Side-chain replacements in a nanobody against ComEA

The target is competence protein ComEA from Psychrobacter: MLSHPVLAAPCFDNAQSAYNYLLTQEAAQSQVRTQTSININRATEAQLVALDGVGSSKAQAIILYREMFGGFKSVDELTKVKGIGAKTVEKNRRRLSVQD

The starting nanobody, numbered sequentially rather than by an antibody scheme: QVQLQESGGGLVQAGGSLRLSCAASGRYFGLFDLGWYRQAPGKEREFVATISDDGSTYYADSVKGRFTISRDNAKNTVYLQMNSLKPEDTAVYYCAARFRPYDEGPLDNPADAHYWGQGTQVTVSS

Predicted complex (target, then binder):
């Protein structure tokens, strides 16, 4: 983790408390983003079917694509999956990611 | 990921029949195009028949009317029923599978296959 002086030179007790608070906030924000964001390179079928316009067959095709072709390099690469077009990607873009 | 295993080959007299089977392991069999190719000694591997994920079938001209490809997605198996066999049908028959991410044509080019079986010998004697 950051041993960095990113916390600048706060008092040791205040710095430690501030640093722990920031780590907790960073972890909480990361957890929320993970819960509301779907990483298409790691998502389960159940998570993928939550996407608008993506049913079980398309979710399985996403999983098979990433297994066979080494994953998605961008959210837009979803359009390489049969039955997923630009409209489907656009509808879901705010919920999609390729990395945590 | 996908393993393909052919069976059902053997020696048969001209005019006879054989049914080849190809069992697939792995997930999502129903998303794959499946096909049969064959290779005679000293020749390149050639297309025989393919069946798409939607059930559409395509055949090489040399086997139309004699061979029938089918699939059973519940058993993860593709079949080739070979009737009216001729000595020129003698070859090693290979099962092939392709995951088609786009709407492309049928699996009639061996370069498009992602997985291959080890092959089963069919010998048709005169």
């Amino acid at each position: 983790m950051l041993s960095h002086p990113v916390l600048a030179a706060p008092c040791f007790d205040n710095a430690q408390s501030a640093y722990n608070y920031l780590l907790t906030q960073e972890a909480a924000q990361s957890q929320v983003r993970t819960q509301t964001s779907i990483n298409i390179n790691r998502a389960t079928e159940a998570q993928l079917v939550a996407l608008d316009g993506v049913g079980s067959s398309k979710a399985q095709a996403i999983i098979l694509y990433r297994e066979m072709f080494g994953g998605f390099k961008s959210v837009d690469e979803l359009t390489k999956v049969k039955g997923i077009g630009a409209k489907t990607v656009e509808k879901n873009r705010r919920r999609l990611s390729v990395q945590d | 990921q996908v393993q393909l295993q052919e069976s059902g080959g053997g020696l048969v007299q001209a005019g006879g029949s054989l049914r080849l089977s190809c069992a697939a392991s792995g997930r999502y069999f129903g998303l794959f195009d499946l096909g049969w190719y064959r290779q005679a000694p000293g020749k390149e591997r050639e297309f025989v028949a393919t069946i798409s994920d939607d059930g559409s079938t395509y055949y090489a001209d040399s086997v139309k009317g004699r061979f029938t490809i089918s699939r059973d997605n519940a058993k993860n198996t593709v079949y080739l029923q070979m009737n009216s066999l001729k000595p020129e049908d003698t070859a090693v028959y290979y099962c092939a599978a392709r995951f088609r991410p786009y709407d492309e044509g049928p699996l009639d080019n061996p370069a498009d296959a992602h997985y291959w079986g080890q092959g089963t010998q069919v010998t048709v004697s005169s």

Every structure and every effect on binding here comes from computational prediction, not measurement.

Problem: Should we prioritize p.Gly30His, in CDR1, when choosing which binders to make?

Solution: Yes, predicted binding rises. Gly30 has no steady partner, whereas histidine hydrogen-bonds to target Gln60. Adding a polar side chain within reach of that amide probably explains the gain. This mutant becomes the incumbent, the design on which we build.

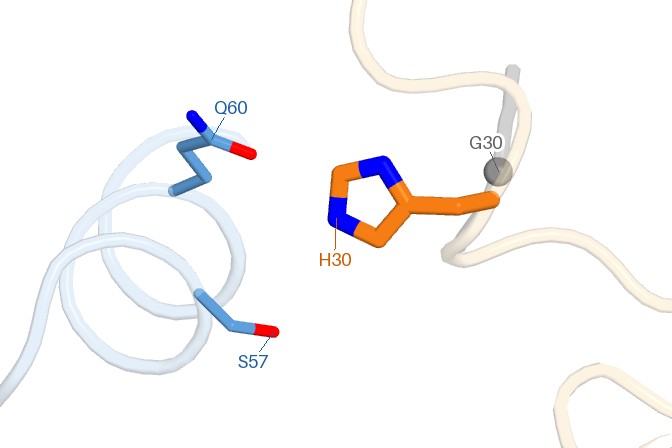
p.Gly30His beside target Ser57 and Gln60, with the old residue gray, the new orange and the target blue. In every panel, a dashed line is a polar contact in that particular model; some don't hold up in repeat predictions, and the text doesn't count them.

Problem: Does p.Phe99Met, in CDR3, hurt binding?

Solution: Yes, predicted binding falls sharply, and the incumbent stays. Phe99 lies against target Leu64, Tyr65, Met68 and Phe69, a hydrophobic helical surface. Methionine reaches target Ala61 but loses Phe69, and binder Pro101 parts from target Tyr65 and Phe69. A flexible chain seems a poor substitute for the broad ring.

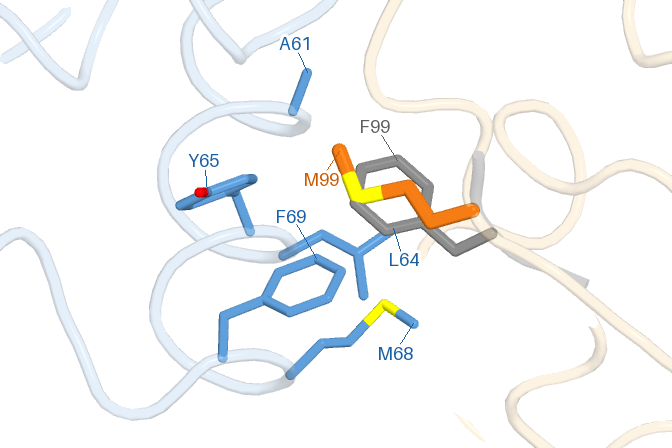
p.Phe99Met beside target Ala61, Leu64, Tyr65, Met68 and Phe69.

Problem: True or false: p.Tyr115Arg, in CDR3, would boost affinity.

Solution: False; predicted affinity goes down, so Tyr115 stays. Both residues touch target Met68, and binder Phe99 even gains target Ala61, so the contacts alone do not explain the drop. Perhaps methionine favors an aromatic neighbor over a charged one.

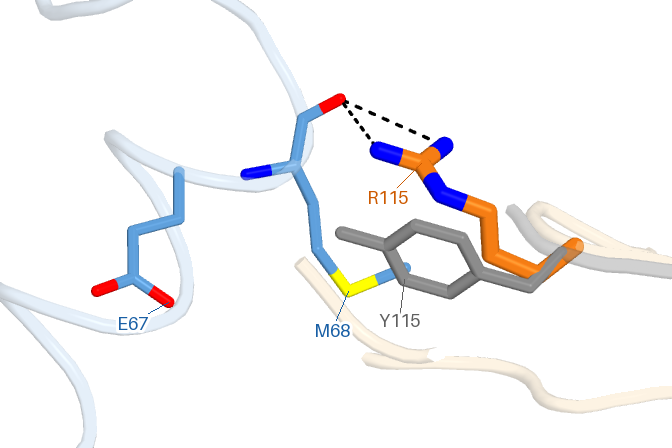
p.Tyr115Arg beside target Glu67 and Met68, with the old binder laid onto the new pose.

Problem: Should we prioritize the CDR3 pair p.Tyr102Gln and p.Asp108Ile?

Solution: Yes, modelled binding rises, and both replacements enter the incumbent. Tyr102 rests against Lys80 in a target loop; glutamine forms a backbone-to-backbone hydrogen bond with that lysine and leans on target Lys82. Binder Pro101 loses its backbone bond to target Lys82 and its contact with Tyr65. Binder position 108 has no steady target contact either way, but we cannot credit either replacement alone.

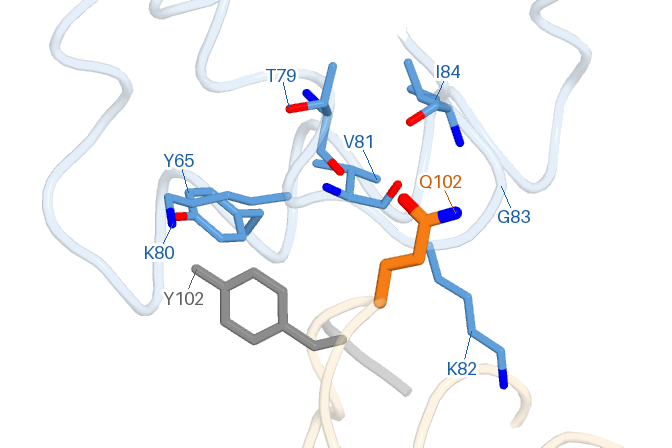
p.Tyr102Gln beside target Tyr65 and the stretch from Thr79 to Ile84.

Problem: Does combining p.Arg27His and p.Tyr28Met in CDR1 hurt binding?

Solution: Yes, the predicted loss is large, and neither is kept. Arg27 forms a salt bridge with target Glu67, which the shorter, mostly neutral histidine only grazes. Met28 preserves the tyrosine's contacts with target Gln60, Ile63 and Leu64. The missing salt bridge is a plausible cause, though this mutant does not isolate it.

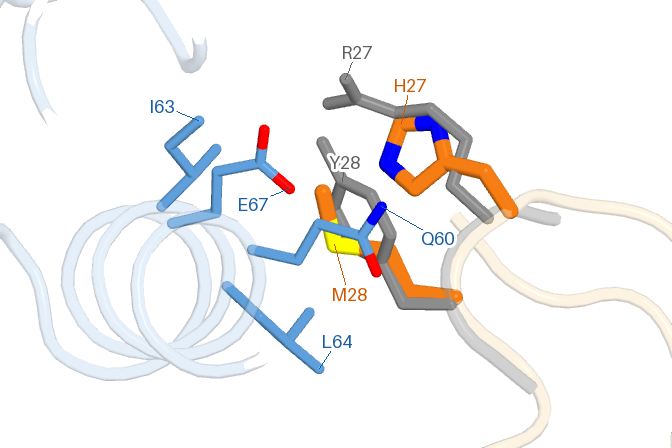
p.Arg27His and p.Tyr28Met beside target Gln60, Ile63, Leu64 and Glu67.

Problem: True or false: p.Pro101Leu, in CDR3, would boost affinity.

Solution: True, computed affinity goes up, and this mutant becomes the incumbent. Proline touches target Phe69, while leucine reaches Tyr65 as well, and binder Arg100 settles against target Lys82. The longer hydrophobic side chain probably covers the aromatic rings better.

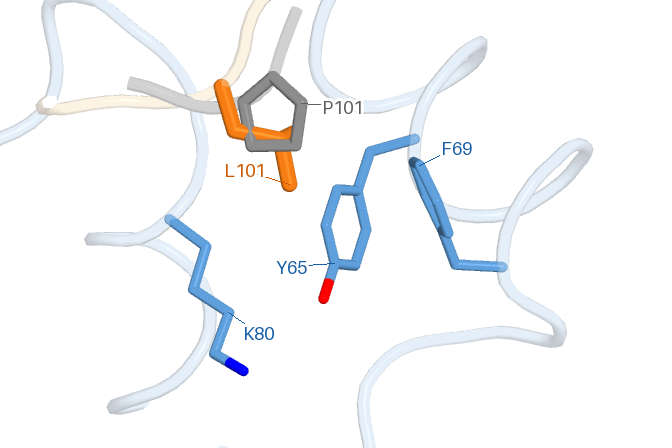
p.Pro101Leu beside target Tyr65, Phe69 and Lys80.

Problem: Should we prioritize p.Phe99Ser in CDR3?

Solution: No, predicted binding falls steeply, so Phe99 stays. Its ring spans target Ala61, Leu64, Tyr65, Met68 and Phe69, of which serine retains only Leu64. Binder Gln102 also loses its backbone bond to target Lys80. A small polar group presumably leaves the hydrophobic surface poorly covered.

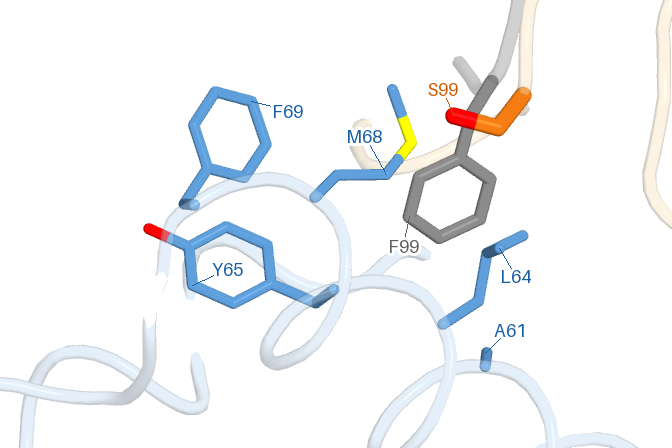
p.Phe99Ser beside target Ala61, Leu64, Tyr65, Met68 and Phe69.

Problem: Does p.Phe32Arg, in CDR1, hurt binding?

Solution: Yes, it badly hurts modelled binding, and the incumbent stands. Phe32 sits against target Leu64 and Met68; arginine keeps only Leu64, and binder Phe99 slips off target Phe69. The likely difficulty is placing a charge against nonpolar side chains that cannot replace its surrounding water.

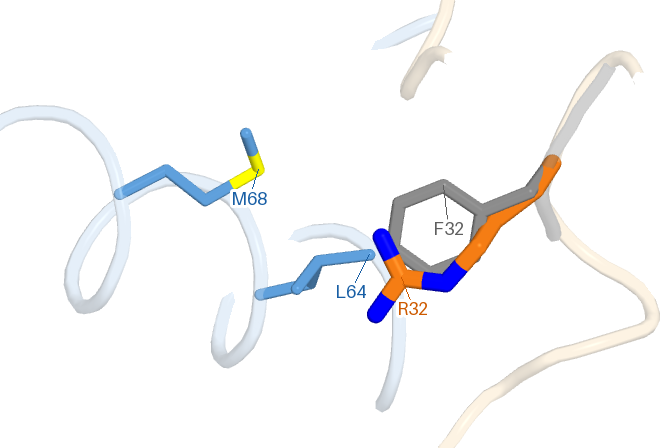
p.Phe32Arg beside target Leu64 and Met68.

Problem: True or false: p.Tyr28Phe with p.His30Gln, both in CDR1, would boost affinity.

Solution: False; predicted affinity stays about level, and the incumbent is retained. Phe28 keeps the tyrosine's contacts with target Gln60 and Leu64 and adds Ile63. Gln30 hydrogen-bonds to target Gln60, as histidine does. Unless opposing effects cancel, the tyrosine hydroxyl is dispensable and either polar residue serves at position 30.

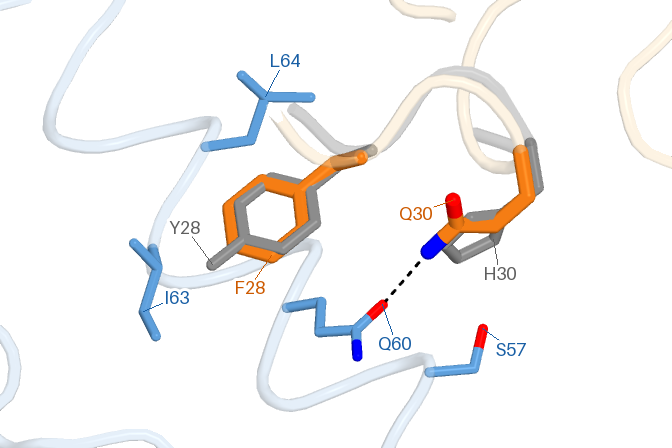
p.Tyr28Phe and p.His30Gln beside target Ser57, Gln60, Ile63 and Leu64.

Problem: Should we prioritize p.Leu31Phe in CDR1?

Solution: No, computed binding falls, so Leu31 stays. Like leucine, phenylalanine meets target Gln60, Ala61 and Leu64, and it extends to Ser57. However, binder His30 loses its hydrogen bond to target Gln60, suggesting that the bulkier ring disturbs its neighbor.

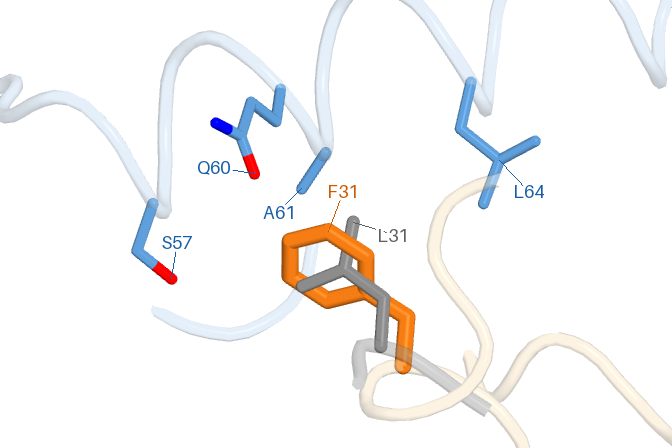
p.Leu31Phe beside target Ser57, Gln60, Ala61 and Leu64.

Problem: Does p.His114Asn, in CDR3, hurt binding?

Solution: No, predicted binding is essentially unchanged, and the incumbent keeps His114. Both side chains touch target Met68, although binder Phe32 loses that partner in the mutant. The histidine ring itself appears unnecessary here.

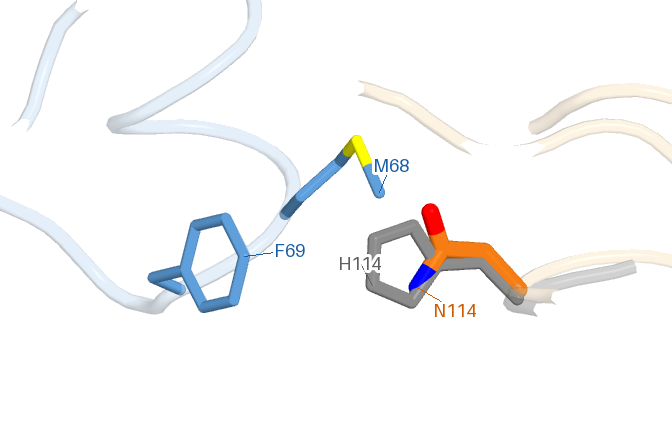
p.His114Asn beside target Met68 and Phe69.

Problem: True or false: p.Leu101Tyr, in CDR3, would boost affinity.

Solution: False; modelled affinity goes down, and Leu101 remains. Tyrosine retains target Tyr65 and Phe69 and adds a backbone bond to Lys82. Elsewhere, binder Leu31 loses target Leu64, binder Phe32 loses target Met68, and binder Gln102 loses its backbone bond to target Lys80. Accommodating the larger ring may shift the whole interface.

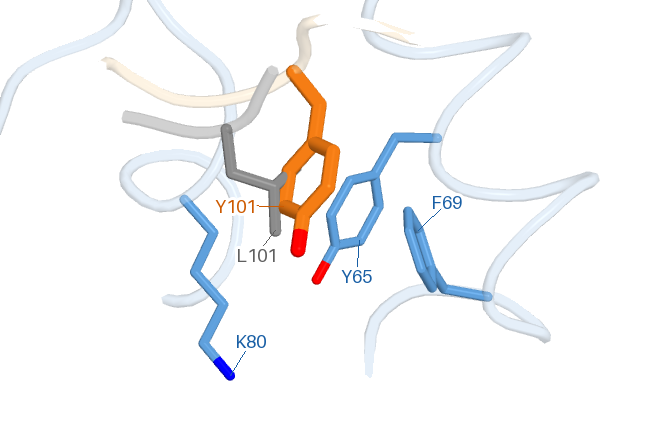
p.Leu101Tyr beside target Tyr65, Phe69 and Lys80.

Problem: Should we prioritize p.Phe99Asp in CDR3?

Solution: No, predicted binding falls far below that of the incumbent, which stays. The mutant cannot be placed on the target with confidence, so there are no new contacts to interpret. A short, charged side chain is presumably ill suited to the hydrophobic patch that Phe99 covers.

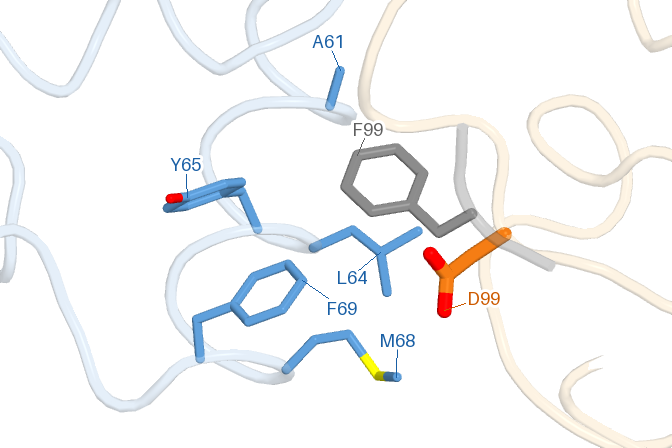
p.Phe99Asp with target Ala61, Leu64, Tyr65, Met68 and Phe69.

Problem: Does pairing p.Leu31Gln in CDR1 with p.Arg100Lys in CDR3 hurt binding?

Solution: Yes, it hurts computed binding, and neither is carried forward. Gln31 keeps target Ala61 and Leu64 but trades leucine's contact with target Gln60 for hydrogen bonds to Ser57. Lys100, like arginine, lies against the similarly charged target Lys82. The new bonds may not repay burying a polar amide, but either replacement could be responsible.

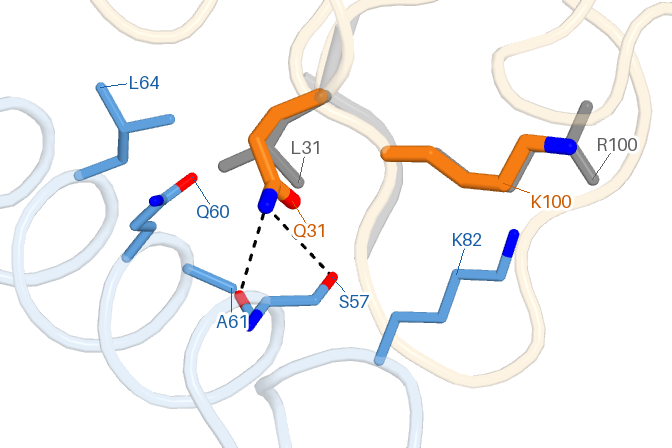
p.Leu31Gln and p.Arg100Lys beside target Ser57, Gln60, Ala61, Leu64 and Lys82.

Problem: True or false: p.His114Tyr with p.Tyr115Ile, both in CDR3, would boost affinity.

Solution: False; affinity is expected to drop, and the incumbent holds. Tyr114 keeps the histidine's contact with target Met68 and adds Phe69, while Ile115 loses Met68 and finds no steady partner. That loss may outweigh the gain, though the effects cannot be separated.

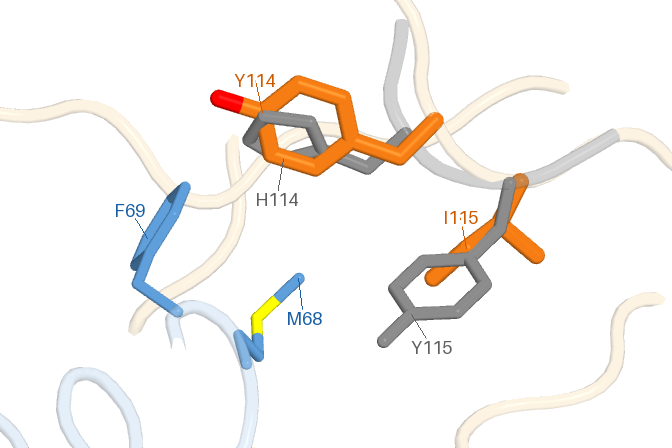
p.His114Tyr and p.Tyr115Ile beside target Met68 and Phe69.

Problem: Should we prioritize p.Gln102Leu in CDR3?

Solution: No, predicted binding falls, so Gln102 stays. Leucine preserves the backbone bond and packing with target Lys80 but loses Lys82. Binder Arg100 also stops resting on that lysine, and binder Phe32 leaves target Met68. A polar amide may suit this lysine-rich stretch better than a hydrocarbon does.

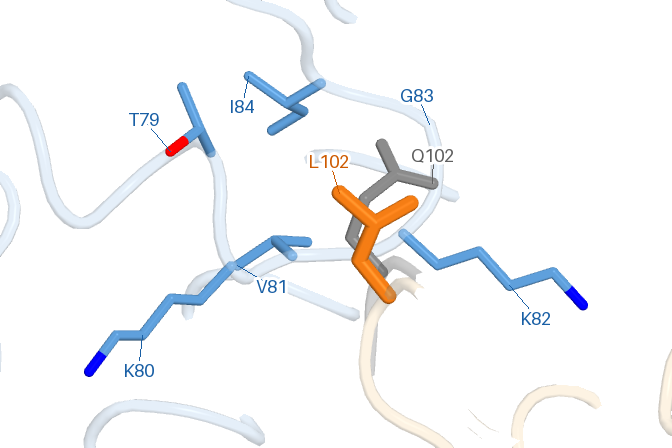
p.Gln102Leu beside target Thr79 through Ile84.

The best design overall is the incumbent carrying p.Gly30His, p.Pro101Leu, p.Tyr102Gln and p.Asp108Ile. Its interface is confidently modelled, and it is predicted to bind far better than the starting nanobody.

Its sequence is: QVQLQESGGGLVQAGGSLRLSCAASGRYFHLFDLGWYRQAPGKEREFVATISDDGSTYYADSVKGRFTISRDNAKNTVYLQMNSLKPEDTAVYYCAARFRLQDEGPLINPADAHYWGQGTQVTVSS

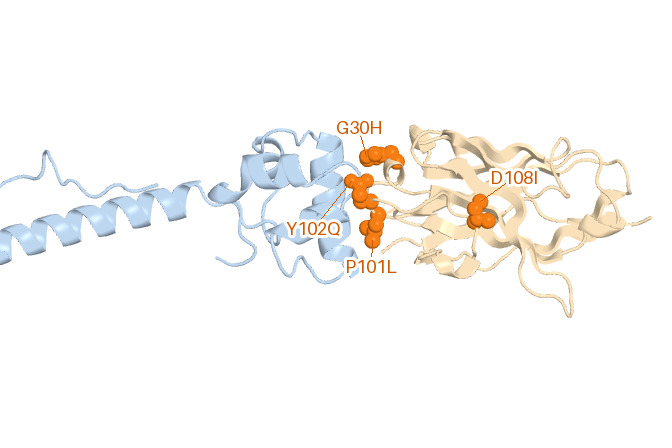
The final complex, with the target pale blue, the binder pale orange and side chains that differ from the start as orange spheres.

What, then, does ComEA want from a binder? The predictions favor well-fitted hydrophobic cover for the target's helical surface at Ala61, Leu64, Tyr65, Met68 and Phe69. On the binder, that means phenylalanine at 99 and 32, leucine at 31 and 101, and tyrosine at 115.

Around this core, they favor polar partners: binder His30 for target Gln60, and binder Gln102 for target Lys80 and Lys82. The favored design also keeps salt bridges from binder Arg27 to target Glu67 and from binder Asp53 to target Lys82, though neither is tested alone, and the same holds for binder Ile108. Asparagine appears tolerated at binder position 114, as does phenylalanine at 28 together with glutamine at 30.

The predictions argue against giving up the binder's ring at 99, putting charge at 32, 99 or 115, replacing Arg27 and Tyr28 together, or enlarging the leucines at 31 and 101 into aromatics. They favor side chains that fit their own patch while leaving their neighbors' contacts intact.